Editing a nanobody against a bacterial lipoyl-binding domain

The target is a bacterial lipoyl-binding domain-containing protein, or one domain of it: MGTGTVVAPMPGKVLAVLVAPGERVAIGQPLVVLEAMKMESTLTADVAGSVRTVGAVAGATVAGGDVLVEITPDGSENS

The starting binder is a nanobody (VHH) of 119 residues: QVQLVESGGGLVQAGGSLRLSCAASGYTGSVNLMGWYRQAPGKERELVAGIYLEYGLAYYADSVKGRFTISRDNAKNTVYLQMNSLKPEDTAVYYCAARRYGRAEFQYWGQGTQVTVSS

Predicted starting complex, target first:
């Protein structure tokens, strides 16, 4: 099960940030495009919910483990 | 303001295909995400597919993965939903939706197009 915390799996450069705080997202929805080792990886939502924070900035470099997006999962407040 | 007009719905036999179109007009410059939702009688509206217009990155509900493909033509401000291997449970009103960057929910909705899949 997903946690709503989406981290960089390795060091890389953020190519695109596709979401903003407050947006609702579905499981599998693209959030951030990261370039690592000359390859593009698309990081996707692991839960449905609302974006709480976006730590990723387009053009910036990140380290592995850096938190790029935090999602408040649906249902965390209601059941 | 953005107006969305769906077309392409209809009646089709199970196993068949339909292609839906959604043309967007108005002030579309900051619309970054378009998609399709559907609502069957007695059920809540559910996501079918979405696509980020600039990057062409698509995502799908599990129930339609492998059968439906969303695509876009930015020159025409239009998105398409190719629906293959249709099943009776795909029967619903299909709504095109659009969202500007930064907004919590999809802001703009079409009036819907009926898709009916007969067994």
């Amino acid at each position: 099960m997903g946690t709503g915390t989406v981290v960089a799996p390795m060091p890389g450069k953020v190519l695109a940030v596709l979401v903003a705080p407050g947006e609702r997202v579905a499981i599998g929805q693209p959030l951030v495009v990261l370039e690592a080792m000359k390859m593009e990886s698309t990081l996707t939502a692991d839960v449905a919910g609302s974006v709480r924070t976006v730590g990723a900035v387009a053009g910036a470099t990140v380290a592995g483990g850096d938190v790029l997006v935090e999602i408040t999962p649906d249902g965390s407040e209601n059941s | 303001q953005v107006q969305l007009v769906e077309s392409g719905g209809g009646l089709v036999q199970a196993g068949g295909s339909l292609r839906l179109s959604c043309a967007a007009s108005g002030y579309t410059g900051s619309v970054n995400l378009m998609g399709w939702y559907r609502q069957a009688p007695g059920k809540e509206r559910e996501l079918v597919a979405g696509i980020y217009l600039e990057y062409g990155l698509a995502y799908y509900a599990d129930s339609v993965k492998g059968r439906f493909t969303i695509s876009r033509d930015n020159a025409k401000n239009t998105v398409y939903l190719q629906m293959n291997s249709l099943k009776p449970e795909d029967t619903a009103v299909y709504y095109c939706a659009a969202r500007r960057y930064g907004r919590a929910e999809f802001q703009y909705w079409g009036q819907g197009t009926q898709v009916t899949v007969s067994s």

Residues are numbered sequentially along each chain, not by an antibody scheme. The site on the target includes strand residues A16, G22, E23, R24, V33 and T42 and loop residues L18, V19, A20, A26, G28, Q29 and P30. The binder's CDR2 lies against the patch around L18, Q29 and P30, while its CDR3 meets the stretch from V19 to R24.

All structures and changes in binding described here are computational predictions, and none has been checked by measurement. Each mutant is made from and compared with the template, meaning the best design so far. Every edit is in the binder.

1. A104W, in CDR3, is computed to be strongly unfavorable. In the template, A104 forms a backbone-to-backbone hydrogen bond with target R24, and with tryptophan there the complex cannot be modelled reliably. Such a bond requires the two main chains to come close, which may leave too little room for an indole ring. Alanine stays.

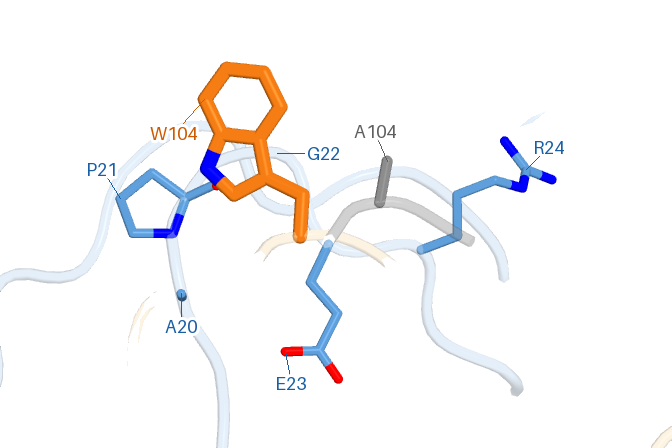
A104W beside target residues A20 to R24, with the old side chain in gray, the new one in orange and the target's residues in blue. Each close-up shows one of several predicted models, with close polar atoms joined by dashes; some don't hold up in repeat predictions, and the text doesn't count them.

2. For Y101S, also in CDR3, the computed effect is very unfavorable. The tyrosine ring rests on target V19 and A20, whereas the serine mutant has no dependable binding pose. Serine is short and polar, so it probably cannot cover these nonpolar residues as a broad ring does. The template keeps Y101.

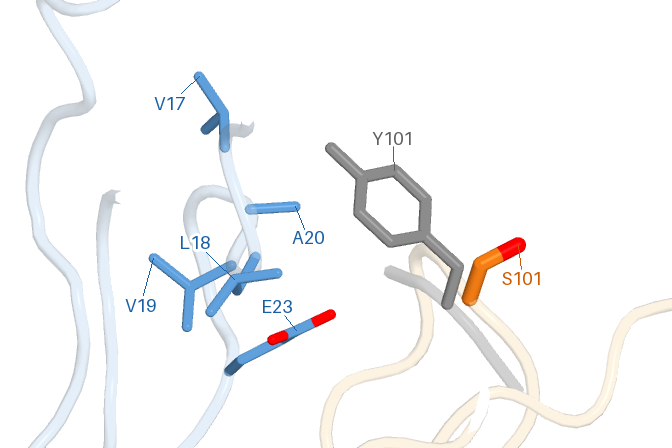
Y101S laid onto the template's pose, with target V17, L18, V19, A20 and E23.

3. The CDR2 edit Y52F is computed to be highly unfavorable. Y52 lies against target L18, Q29 and P30, and it hydrogen-bonds to Q29 and to the backbone of P30. Phenylalanine keeps the ring and lacks only the hydroxyl, yet no trustworthy complex emerges. This suggests that the hydroxyl's hydrogen bonds help fix CDR2 in place, and Y52 is retained.

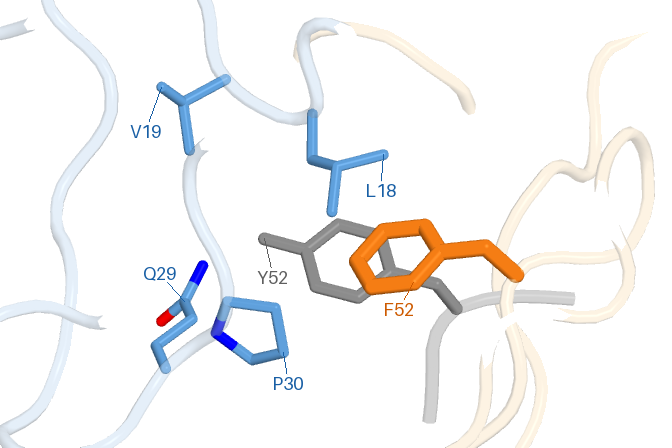
Y52F with target L18, V19, Q29 and P30.

4. With Y59A, in CDR2, the computed change is strongly unfavorable. Y59 hydrogen-bonds to target Q29 and leans on both Q29 and P30. Alanine offers neither ring nor hydroxyl, and the binder's placement becomes uncertain. Both features go at once, so their contributions cannot be separated. The edit is dropped.

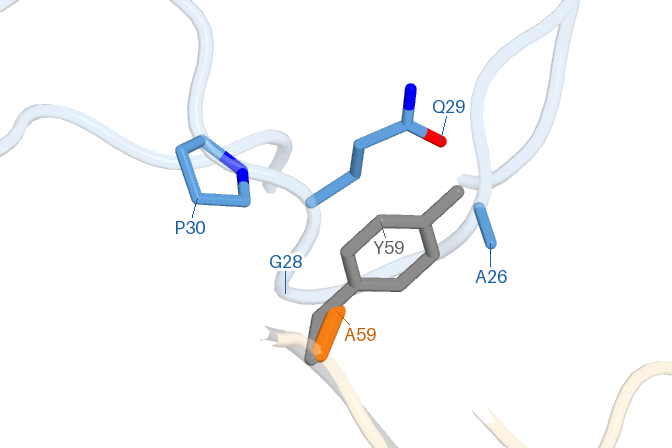
Y59A laid onto the template's pose, with target A26, G28, Q29 and P30.

5. A104N is computed to be unfavorable. Asparagine preserves the backbone hydrogen bond with target R24 and adds a contact with G22. Elsewhere, however, binder Y101 loses its contact with target A20, and binder E105 loses its salt bridge to R24. The larger side chain seems to nudge CDR3 out of position, costing more than it gains. Alanine remains.

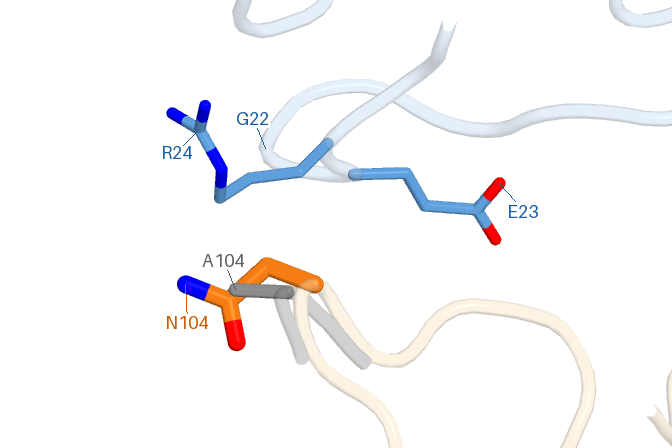
A104N with target G22, E23 and R24.

6. L57W, in CDR2, comes out as very unfavorable in the computation. Leucine sits against target P30, while the tryptophan mutant cannot be placed on the target with confidence. Aromatic rings often stack well on proline, but this one may be too large for a space suited to leucine. The template is unchanged.

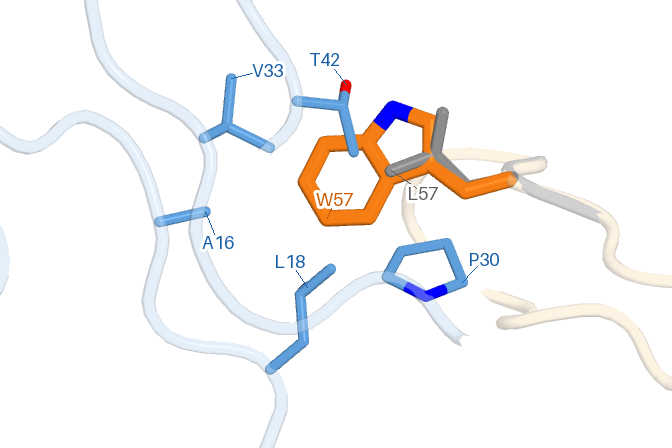
L57W laid onto the template's pose, with target A16, L18, P30, V33 and T42.

7. The computed effect of A58I, in CDR2, is strongly unfavorable. A58 only grazes target P30, yet isoleucine here leaves the complex without a reliable pose. So slight a contact does not explain the result. One possibility is that the branched side chain disturbs the backbone carrying its neighbors, binder L57 and Y59. A58 stays.

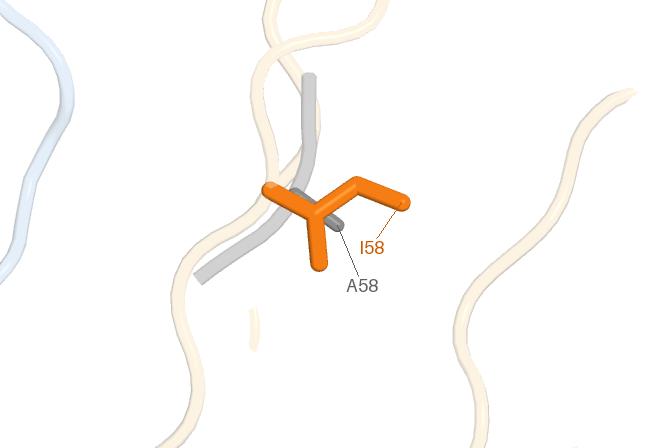
A58I, with no target residue near enough to be drawn.

8. N32G/E105R, which pairs a CDR1 edit with a CDR3 edit, is computed to be highly unfavorable. N32 merely brushes target L18, whereas E105 lies against target R24 and forms a salt bridge with it. The double mutant gives no credible complex. Placing a positive charge opposite R24 is a plausible cause, but glycine could also loosen CDR1, and neither edit is tested alone. Both are discarded.

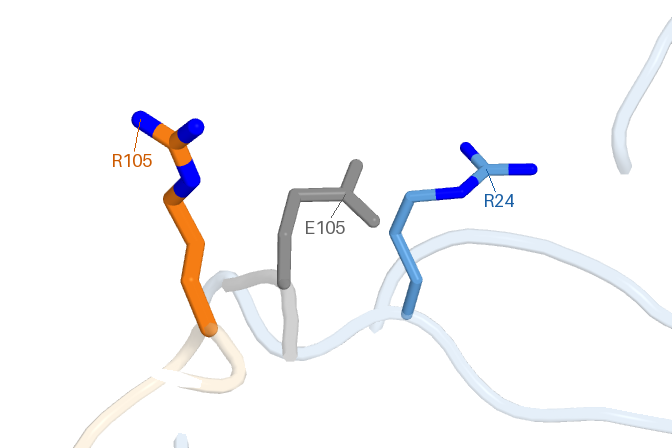
The E105R edit with target R24.

9. L57I is computed to be favorable. Leucine contacts target P30, and isoleucine holds that contact while also reaching target L18. The two side chains are equal in size and similarly nonpolar, but isoleucine branches closer to the backbone. That shape may fit this nonpolar patch better without adding bulk. The mutant becomes the template.

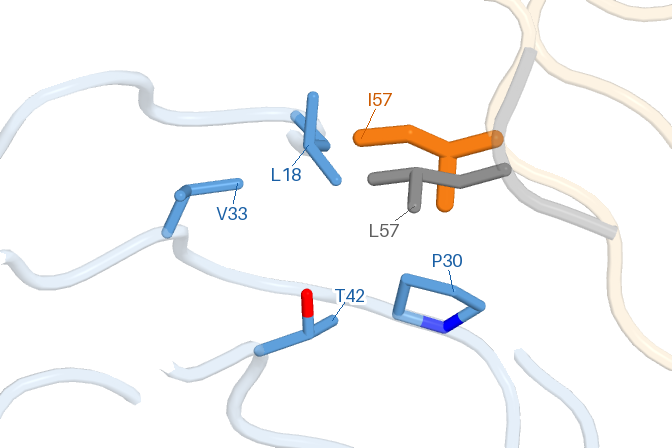
L57I with target L18, P30, V33 and T42.

10. For Y55L/R103K, in CDR2 and CDR3 respectively, the computed change is favorable. Y55 lies against target A16 and L18, which the smaller leucine only skims. At position 103, lysine keeps the positive charge and, like arginine, makes only marginal contact with target E23. Nothing gained at the interface accounts for the improvement, and it cannot be assigned to either edit. Both join L57I in the template.

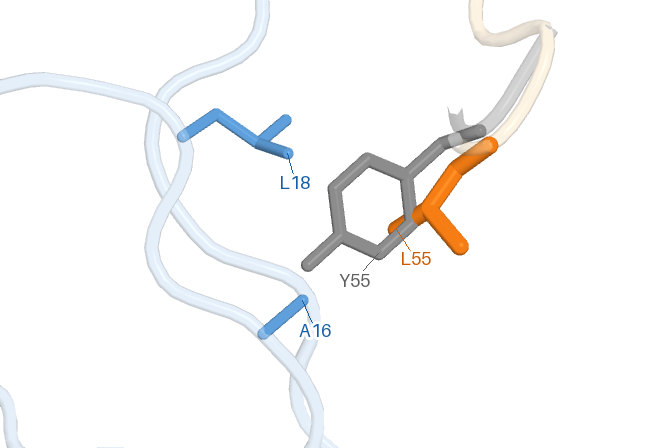
The Y55L edit with target A16 and L18.

11. K103Y/A104K, in CDR3, is computed to be strongly unfavorable. Y103 stays at the fringe of target E23, as lysine did. K104 retains the backbone hydrogen bond with target R24 and now lies against that residue, bringing two positive charges close together. Repulsion is a likely contributor, although the added bulk at 104 and the lost charge at 103 could also matter. Neither edit is kept.

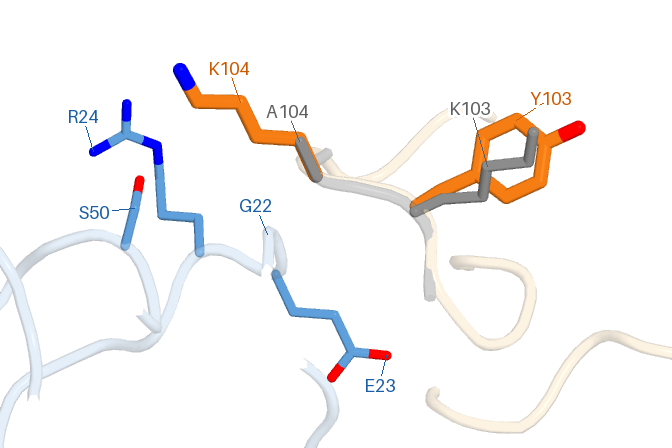
K103Y/A104K with target G22, E23, R24 and S50.

12. The reversion I57L is computed to be unfavorable. Leucine still meets target P30 but gives up the contact with L18. Binder Y59 picks up a contact with target G28, which apparently does not compensate. The preference for isoleucine therefore holds with L55 and K103 present too, and I57 remains.

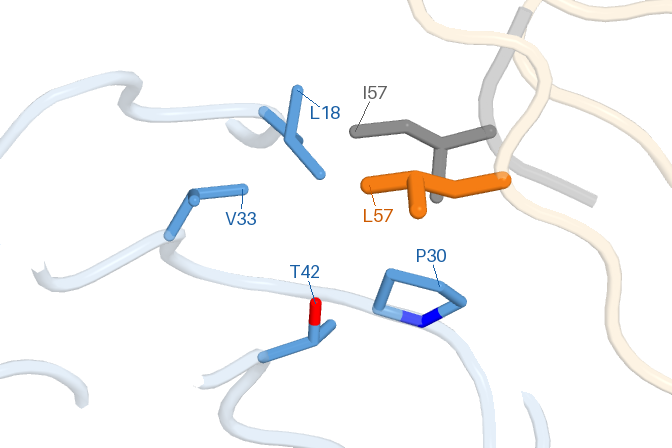
I57L with target L18, P30, V33 and T42.

13. With A104V, the computed outcome is very unfavorable. Alanine supports the backbone hydrogen bond to target R24, while the valine mutant has no well-defined pose. Valine is uncharged and only modestly larger, with a branch right beside the main chain. Together with the tryptophan and asparagine mutants, it suggests that this position has little tolerance for extra volume, whether polar or nonpolar. A104 is retained.

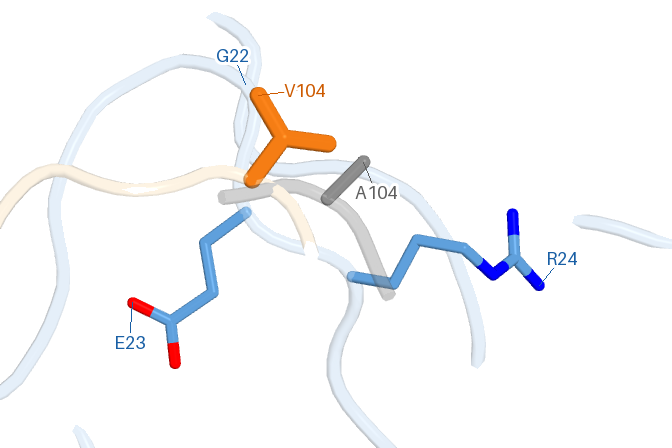
A104V with target G22, E23 and R24.

14. K103G is computed to be highly unfavorable. Both lysine and glycine make only glancing contact with target E23, so direct contacts do not explain the drop. Glycine may make CDR3 too flexible, or a positive charge may help near the acidic E23 even without a salt bridge. The template keeps K103.

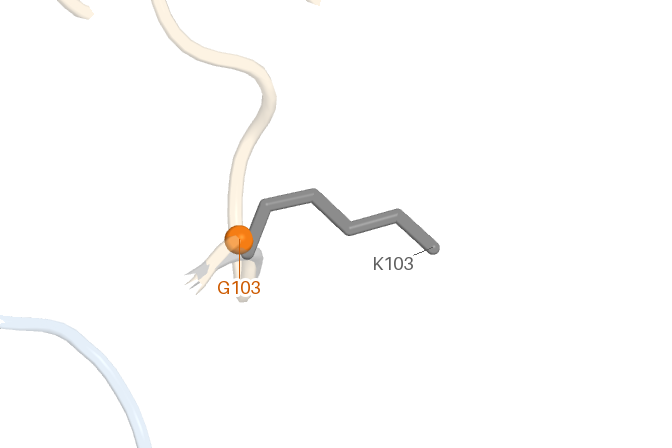
K103G, with no target residue near enough to be drawn.

15. The computed effect of R99K, in CDR3, is favorable. Arginine lies against target E23, forms a salt bridge with it and hydrogen-bonds to the backbone of R24. Lysine keeps only the salt bridge, and binder I57 also loses its contact with target L18. These losses leave the gain unexplained, though the slimmer lysine might pair with E23 under less strain. They also suggest that touching L18 is not essential for I57. K99 enters the template.

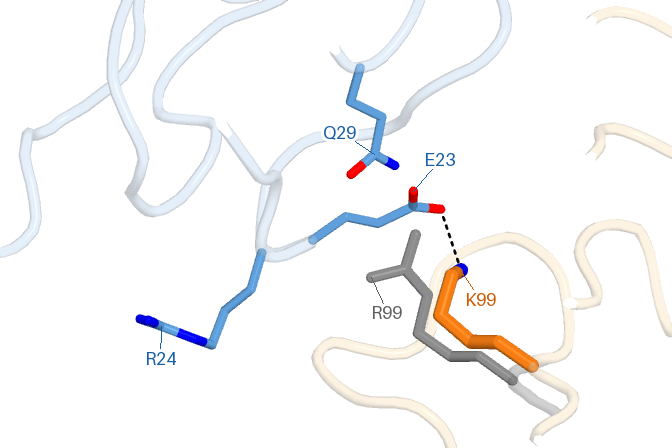
R99K with target E23, R24 and Q29.

16. Y52N/I57N, in CDR2, is computed to be strongly unfavorable. In the template both residues rest on target P30, and Y52 also contacts L18 and hydrogen-bonds to Q29 and the P30 backbone. With two asparagines, no reliable complex is obtained. Small polar amides are probably a poor cover for leucine and proline, but the share of each edit is unknown. Both are set aside.

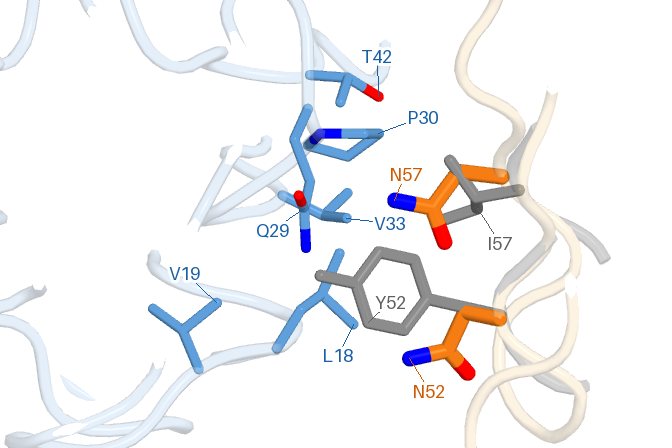
Y52N/I57N laid onto the template's pose, with target L18, V19, Q29, P30, V33 and T42.

17. For Y52K, the computed result is very unfavorable. The tyrosine's arrangement against target L18, Q29 and P30 gives way to an uncertain pose. Lysine is long and can donate hydrogen bonds, but it has no flat ring and would bring a charge into largely nonpolar surroundings. Hydrogen-bonding ability alone appears insufficient, and Y52 stays.

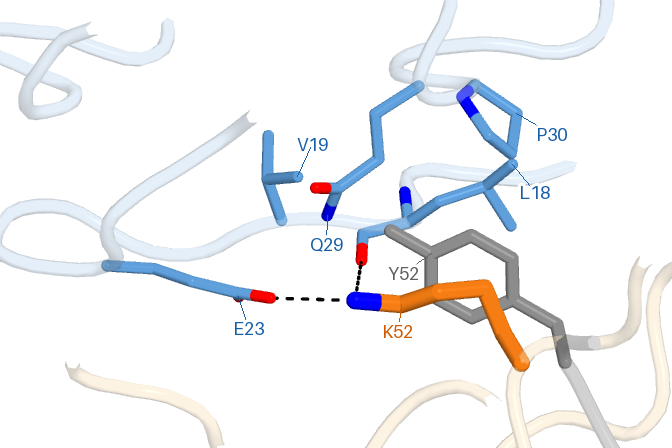
Y52K with target L18, V19, E23, Q29 and P30.

18. Y52G is computed to be strongly unfavorable. Glycine removes the side chain that covers target L18, Q29 and P30 and hydrogen-bonds to the latter two, and the model cannot settle on a complex. Read alongside the phenylalanine and lysine mutants, this suggests that the position needs both a ring and a well-placed hydroxyl. The template is unchanged.

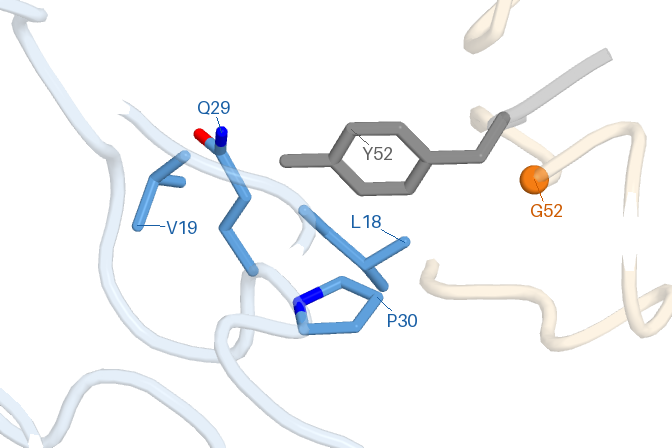
Y52G with target L18, V19, Q29 and P30.

The best design overall is mutant 15, which carries Y55L/L57I/R99K/R103K. It is computed to be far more favorable than the starting nanobody, and its interface is modelled with confidence.

Its sequence is: QVQLVESGGGLVQAGGSLRLSCAASGYTGSVNLMGWYRQAPGKERELVAGIYLELGIAYYADSVKGRFTISRDNAKNTVYLQMNSLKPEDTAVYYCAAKRYGKAEFQYWGQGTQVTVSS

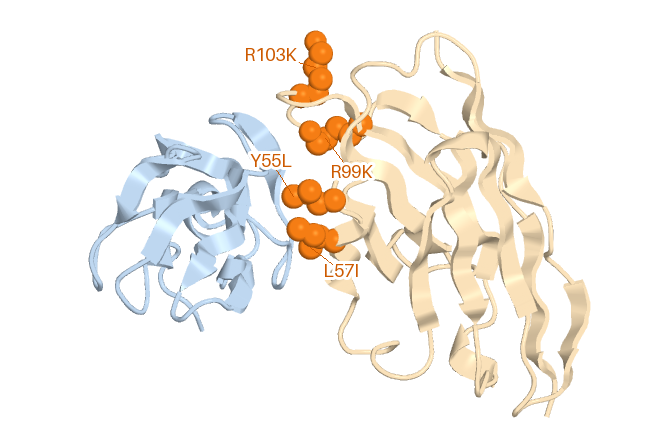
The whole final complex, with the target in pale blue, the binder in pale orange and the side chains that differ from the start as orange spheres.

Against the target's L18, Q29 and P30 patch, the predictions favor tyrosines at binder positions 52 and 59, each combining ring packing with hydrogen bonding to Q29. Y52, which also bonds to the P30 backbone, tolerates none of the replacements tried, not even phenylalanine. Position 57 does best with a medium-sized nonpolar side chain on P30, with isoleucine preferred to leucine, and position 58 does better as alanine than as isoleucine.

Along the target's V19 to R24 stretch, the predictions favor a ring at binder position 101 to cover V19 and A20, and complementary charges, with K99 opposite E23 and E105 opposite R24. Binder G102 and A104 use their backbones to hydrogen-bond with E23 and R24 respectively, and position 104 is best kept small. L55 and K103 lie at the edge of the interface and are favored as a pair, with no separate credit to either.

The changes the predictions discourage are extra bulk at 58 or 104, tryptophan at 57, small replacements for the tyrosines at 52, 59 and 101, and glycine at 103. Positive charge next to target R24 also looks risky, although it appears only in double mutants. Contacts alone are a poor guide to predicted binding here, since A104N adds one and fares worse, while R99K sheds some and fares better.